Q: The target is the HTH-type transcriptional regulator AdhR from Bacillota, possibly just one domain of it, and the binder is a 66-residue minibinder.

Target: MYTVKEIAQKTNLTEHTIRYYTDKGLVPNIQRDKHNNRLFDEESLNWLIRVKYLKDCGMSIKDIKHFVDLYLEGDSSIPLRYEIILKYKEIAREQLEEAIRRVEFMEEKAKRYHRIINQVISDNRGAN

Starting design: EIELTPAFLDGFREYMRRYRAFEARGLTEDDQVVLDRFSDKHFGGDVSEAEMLRLAAKRPELLAGL

Folding the sequences together gives this model.
Amino acid sequence: MYTVKEIAQKTNLTEHTIRYYTDKGLVPNIQRDKHNNRLFDEESLNWLIRVKYLKDCGMSIKDIKHFVDLYLEGDSSIPLRYEIILKYKEIAREQLEEAIRRVEFMEEKAKRYHRIINQVISDNRGAN
Amino acid sequence: EIELTPAFLDGFREYMRRYRAFEARGLTEDDQVVLDRFSDKHFGGDVSEAEMLRLAAKRPELLAGL
Repeated sequence: MYTVKEIAQKTNLTEHTIRYYTDKGLVPNIQRDKHNNRLFDEESLNWLIRVKYLKDCGMSIKDIKHFVDLYLEGDSSIPLRYEIILKYKEIAREQLEEAIRRVEFMEEKAKRYHRIINQVISDNRGAN
Repeated sequence: EIELTPAFLDGFREYMRRYRAFEARGLTEDDQVVLDRFSDKHFGGDVSEAEMLRLAAKRPELLAGL
């Protein structure tokens, strides 16, 4: 079992963020000691790591909570969990495609200037 | 779909101002807590960071002057 301080060190999260996630119900089955301090097992650690990744993908606290609640309902909820994942997968795909377009644009610019520098002397004044 | 009311746009612009400031120095999980609380207060928690970034990318003119 891990304390909040120990789990913060293992996840590289602050104790503030861990308490926030647990207070929002994002980590199922959190145990308490006799002084009401949070205790984390290996499953809780894995959930914190998942929550960290889901937040890094831009998921709302509301959607993460919904996902966790559906998980606790069991396998009958898998299609609904899938719908949540598909929403964020599509948003992430759109962002990746836009980043790719930016790379492609700059690659074409680099090719043009490379030709100007080395071979296309008449165009070295850089009009394009 | 997100309705672009004047109230929504005011909150969106402030959210993105904070997001960009955090991102410029390295966005942390504590910063995401700040943004989550802002979103809860101003949008009822109904608009995710991913959706804010999607809107910013699709409609950059809405952030003019930021």

How does this design sit on the target?

A: Every structure and outcome here is a computer prediction, not a measurement. The binder's second helix lies against target Leu13, Thr17 and Tyr20. Its third helix starts at the target loop around Gly58 and continues past target Lys87, Tyr88, Ile91 and Glu94.

Q: What does p.Glu49Arg do, at the start of the binder's third helix?

A: Predicted affinity is higher, and the edit is carried forward. Glu49 rests against target Gly58 and shares a backbone hydrogen bond with it. Arg49 stays against Gly58 and hydrogen-bonds to the backbone of target Lys55 and Asp56, while binder Gln32 gains a bond to Asp56. Arginine probably suits the site because it can donate hydrogen bonds to backbone carbonyls, which glutamate's side chain cannot.

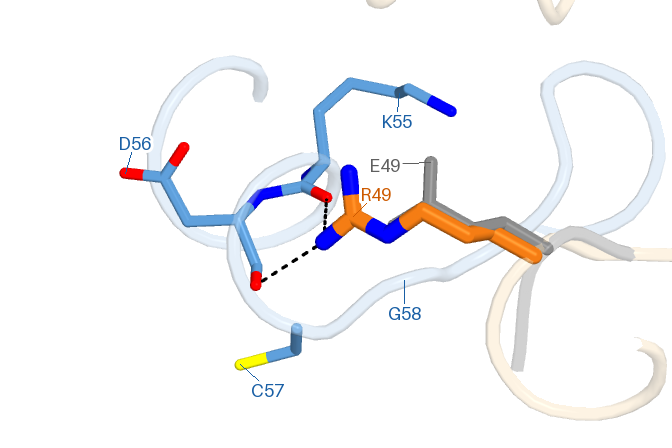
The edit p.Glu49Arg, with the old side chain gray, the new one orange, and target Lys55, Asp56, Cys57 and Gly58 blue. Only one of the repeated predictions is pictured each time, with dashes for its possible hydrogen bonds; the description keeps to bonds found in a majority of the models.

Q: And p.Leu53Arg, a turn further along?

A: This candidate comes out behind the best design so far in the prediction. Leu53 only grazes target Gln95. Arginine makes fuller contact, and binder Ser48 gains a hydrogen bond to target Tyr88, but the new positive charge lies near target Arg102. That repulsion may outweigh the gains.

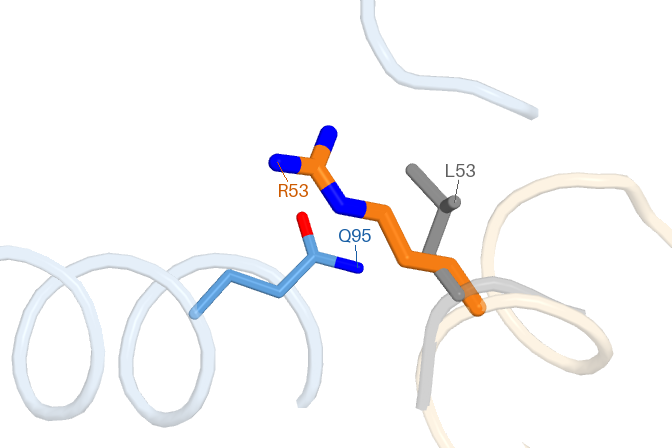
The edit p.Leu53Arg beside target Gln95.

Q: What about reversing a charge in the second helix with p.Arg37Glu?

A: Predicted binding is essentially unchanged, so Arg37 stays. Both side chains lean on target Tyr20, which suggests that the sign of the charge matters little here.

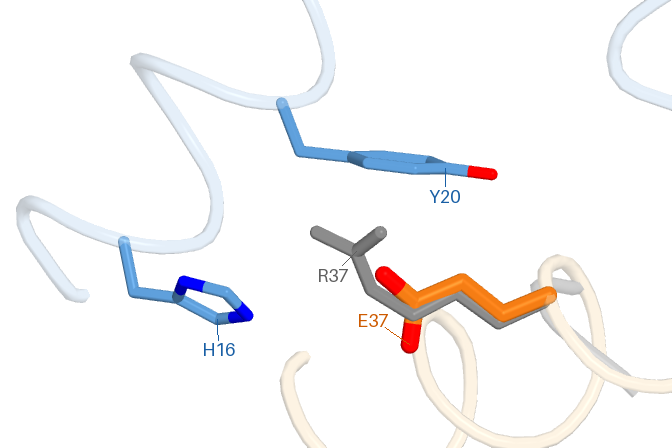
The edit p.Arg37Glu with target His16 and Tyr20.

Q: How does p.Val33Tyr fare, in the same helix?

A: It ranks worse. Val33 fits against target Thr17 and Tyr20, whereas tyrosine meets His16 and Tyr20. Binder Asp30 also loses its packing against target Thr14 and its hydrogen bond to Thr17, so the bulky ring seems to disturb the neighbouring fit.

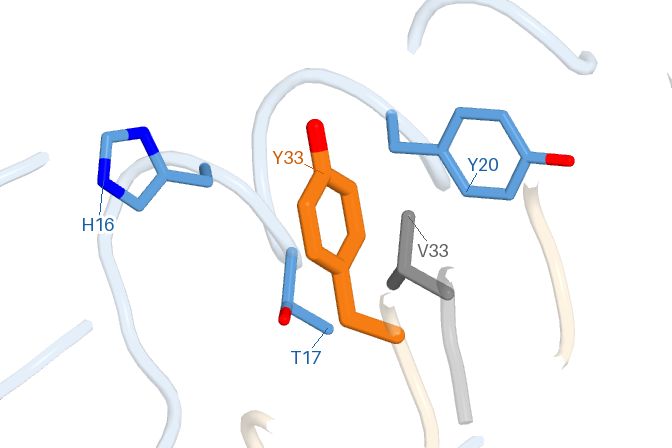
The edit p.Val33Tyr among target His16, Thr17 and Tyr20.

Q: What happens with p.Arg49Met?

A: Predicted affinity is far lower, and the binder cannot be placed reliably, so there are no new contacts to read. Methionine is long and flexible too, but its side chain cannot replace arginine's hydrogen bonds to the backbone of target Lys55 and Asp56. That is probably only part of the reason, since Glu49 also lacks them and still docks.

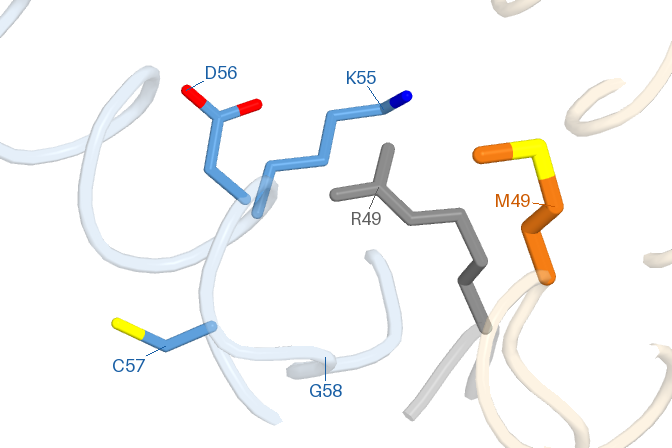
The edit p.Arg49Met near target Lys55, Asp56, Cys57 and Gly58.

Q: And next door, p.Ala50Leu?

A: It scores far below the best design so far, with no dependable bound arrangement. Ala50 nestles among target Gly58, Tyr88 and Ile91, and its backbone hydrogen-bonds to that of Gly58. Leucine is probably too large to let the backbones come so close.

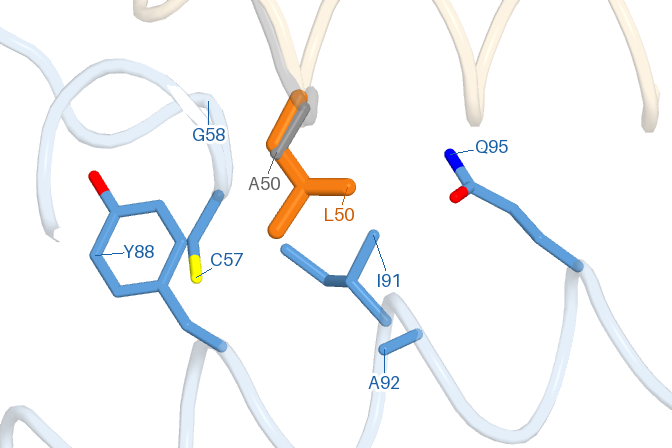
The edit p.Ala50Leu laid onto the earlier design's pose, with target residues including Gly58, Tyr88 and Ile91.

Q: What comes of p.Arg37Ser + p.Asp46Phe?

A: Predicted binding is sharply reduced, and the binder's position becomes uncertain. Serine offers target Tyr20 much less surface than arginine does. Phenylalanine, in the loop before the binder's third helix, cannot keep Asp46's salt bridge to target Lys62. Either edit or both could be responsible.

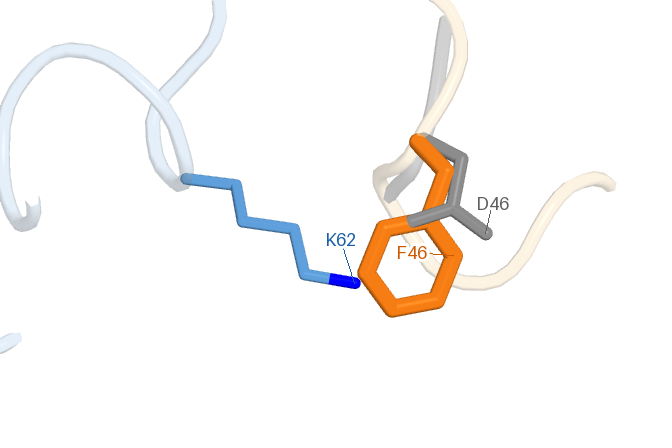
The edit p.Asp46Phe laid onto the earlier design's pose, beside target Lys62.

Q: And p.Arg37Glu + p.Lys58Arg?

A: The candidate ranks about level, and neither edit is kept. Glu37 again touches target Tyr20, and Arg58, in the third helix, preserves lysine's salt bridge to target Glu94. Binder Glu51 loses its packing against target Lys87, at no evident net cost.

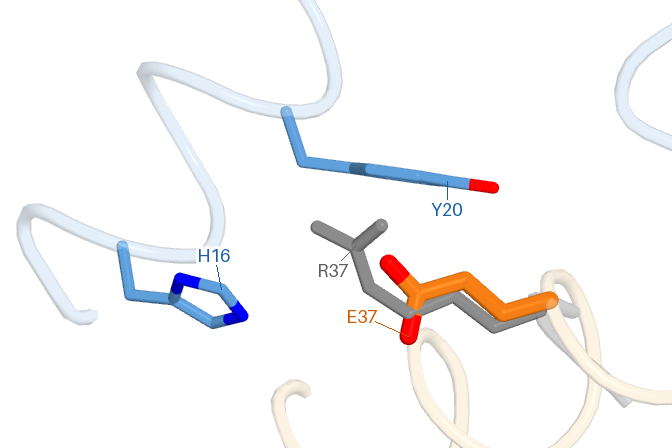
The edit p.Arg37Glu from this pair, near target His16 and Tyr20.

Q: How about p.Gly44Glu + p.Lys58Asn?

A: This pair falls far behind in the prediction and yields no trustworthy complex. Asparagine is short and neutral, so it cannot form the salt bridge to target Glu94. Binder Gly44 only brushes target Lys62, but its loop may need a backbone shape that glycine adopts most easily. The two effects cannot be separated.

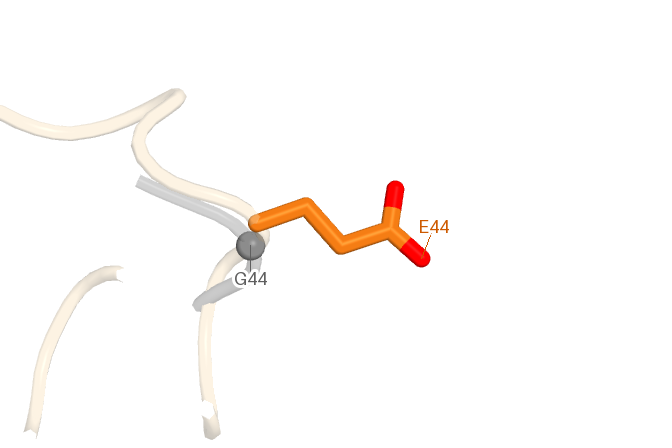
The edit p.Gly44Glu, with no target residue close enough to draw.

Q: What does p.Arg37Leu give?

A: Predicted affinity is lower. Leucine meets target Tyr20 as arginine does, so the contacts do not explain the drop. Since glutamate is tolerated, this position may prefer a charged tip that can face water.

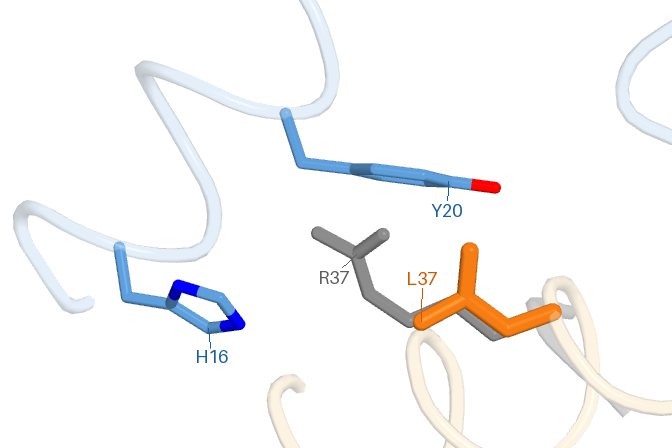
The edit p.Arg37Leu alongside target His16 and Tyr20.

Q: And p.Ala50Val?

A: It ranks far worse, and no reliable placement emerges. Valine is smaller than leucine but branches right beside the backbone. Together, the two results suggest that the space among target Gly58, Tyr88 and Ile91 holds little more than alanine's methyl group.

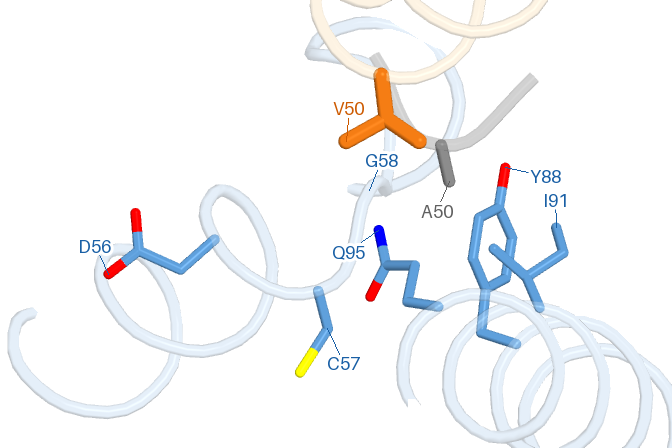
The edit p.Ala50Val with target residues including Gly58, Tyr88 and Ile91.

Q: What is the effect of p.Glu51Asp, in the third helix?

A: Predicted binding is greatly reduced, leaving the docking unresolved. Glu51 lies along target Lys87 and forms a salt bridge with it. Aspartate keeps the charge but is one carbon shorter and less suited to helices, so lost reach or a less stable helix could be the cause.

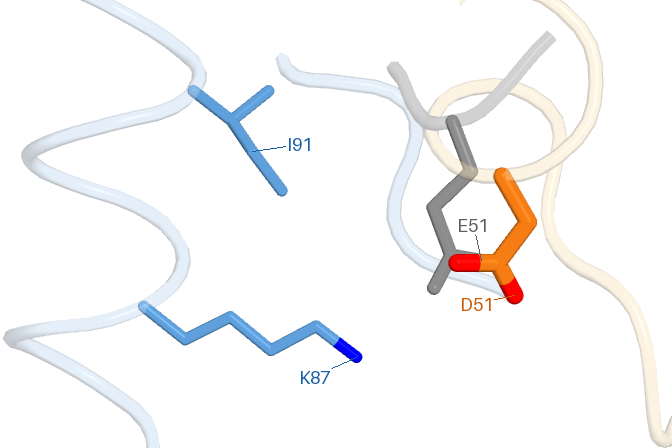
The edit p.Glu51Asp near target Lys87 and Ile91.

Q: Where does p.Asp36Phe land, in the second helix?

A: It scores far below the best design so far, without a credible bound structure. Asp36 touches target Tyr20 and Ile61 and pairs with the charge of target Lys55. Phenylalanine gives up that salt bridge, and its ring may crowd the site.

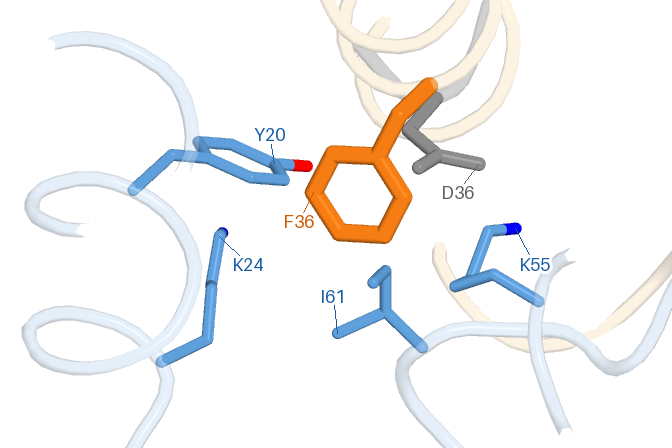
The edit p.Asp36Phe laid onto the earlier design's pose, with target Tyr20, Lys24, Lys55 and Ile61.

Q: And p.Ser48Tyr, in the loop just before the third helix?

A: Predicted affinity is much lower, and how the binder would sit is unclear. Ser48 tucks against target Ser60 and Tyr88, beside the close approach of the two backbones. There is probably no room for an aromatic ring.

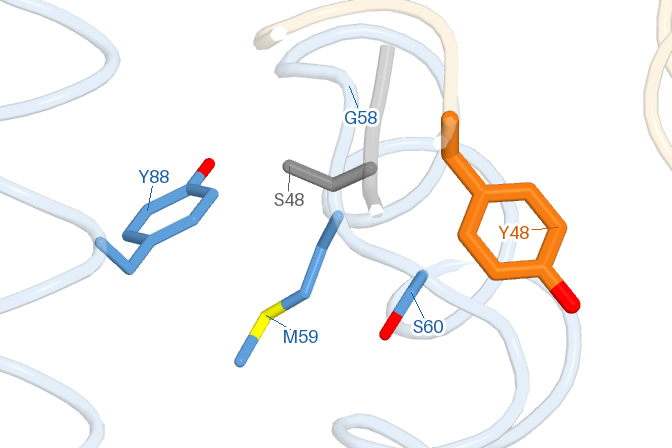
The edit p.Ser48Tyr among target Gly58, Met59, Ser60 and Tyr88.

Q: What about p.Arg37Lys + p.Asp40Glu, both in the second helix?

A: The pair comes out ahead in the prediction, and both edits join Arg49 in the best design so far. Lys37 keeps the contact with target Tyr20, and Glu40 keeps Asp40's salt bridge to target Lys24, so the contacts show no clear reason. Glutamate's longer reach and greater liking for helices may help, but neither edit can be credited alone.

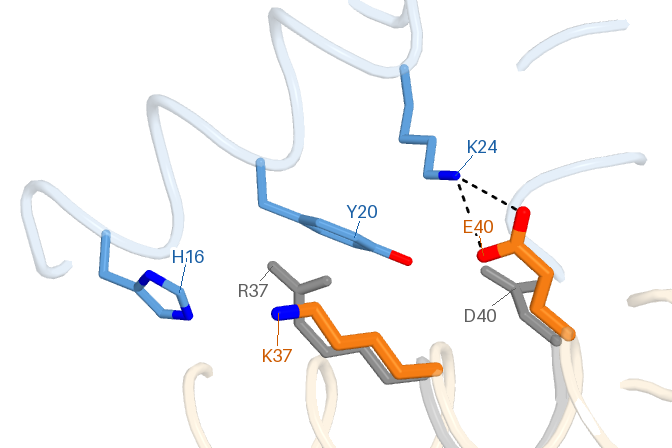
The edits p.Arg37Lys + p.Asp40Glu with target His16, Tyr20 and Lys24.

Q: And p.Glu29Phe, early in that helix?

A: Predicted binding is greatly improved, and the edit is kept. In the preceding design, Glu29 touches target Leu13 and forms a salt bridge with Lys52, but sits near the like charge of target Asp56. Phe29 lies against target Leu13, Lys52, Lys55 and Asp56. Removing the repulsion and covering the leucine and the lysines' hydrocarbon stems probably explains the gain. It comes despite the loss of that salt bridge, and of binder Gln32's packing against Lys55 and hydrogen bond to Asp56.

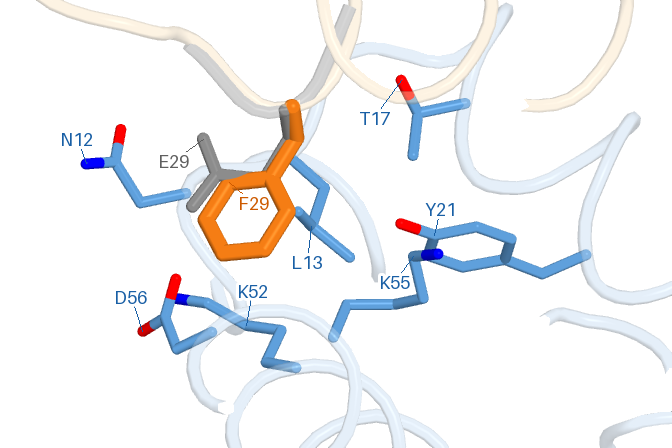
The edit p.Glu29Phe with target residues including Leu13, Lys52, Lys55 and Asp56.

Q: Which design ranks best overall?

A: The one carrying p.Glu29Phe + p.Arg37Lys + p.Asp40Glu + p.Glu49Arg. Its predicted affinity is far higher than the starting design's, and its interface is modelled with confidence.

Its sequence: EIELTPAFLDGFREYMRRYRAFEARGLTFDDQVVLDKFSEKHFGGDVSRAEMLRLAAKRPELLAGL

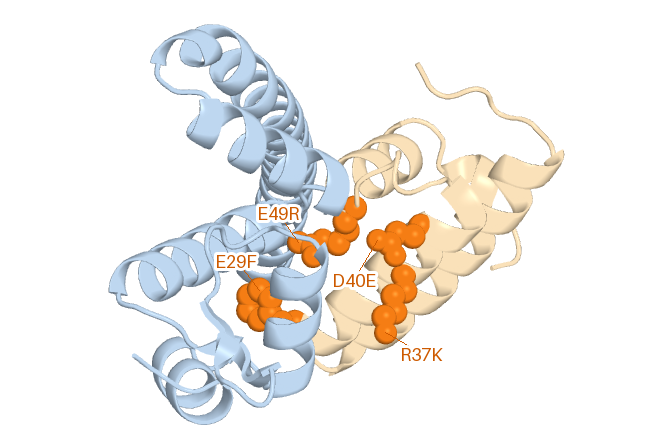
The whole final complex, with the target pale blue, the binder pale orange and the side chains that differ from the start as orange spheres.

Q: What does this target want from a binder?

A: Along the binder's second helix, the predictions favor phenylalanine over glutamate at 29, against target Leu13 and the nearby lysines, and a compact valine at 33 that leaves Asp30 its hydrogen bonds. They favor acids at 36 and 40, facing target Lys55 and Lys24, and a long, charged side chain at 37 over leucine.

Around target Gly58, they favor a small serine at binder position 48, a hydrogen-bonding arginine at 49 and alanine at 50. Glutamate at 51 suits target Lys87. The best design also keeps Asp46 opposite target Lys62, and Arg54 and Lys58 opposite target Glu94, though no candidate isolates their contributions.

The predictions argue against extra bulk at binder positions 33, 48 and 50, an aromatic ring at 36, methionine at 49, a shorter acid at 51, and a positive charge at 53, near target Arg102.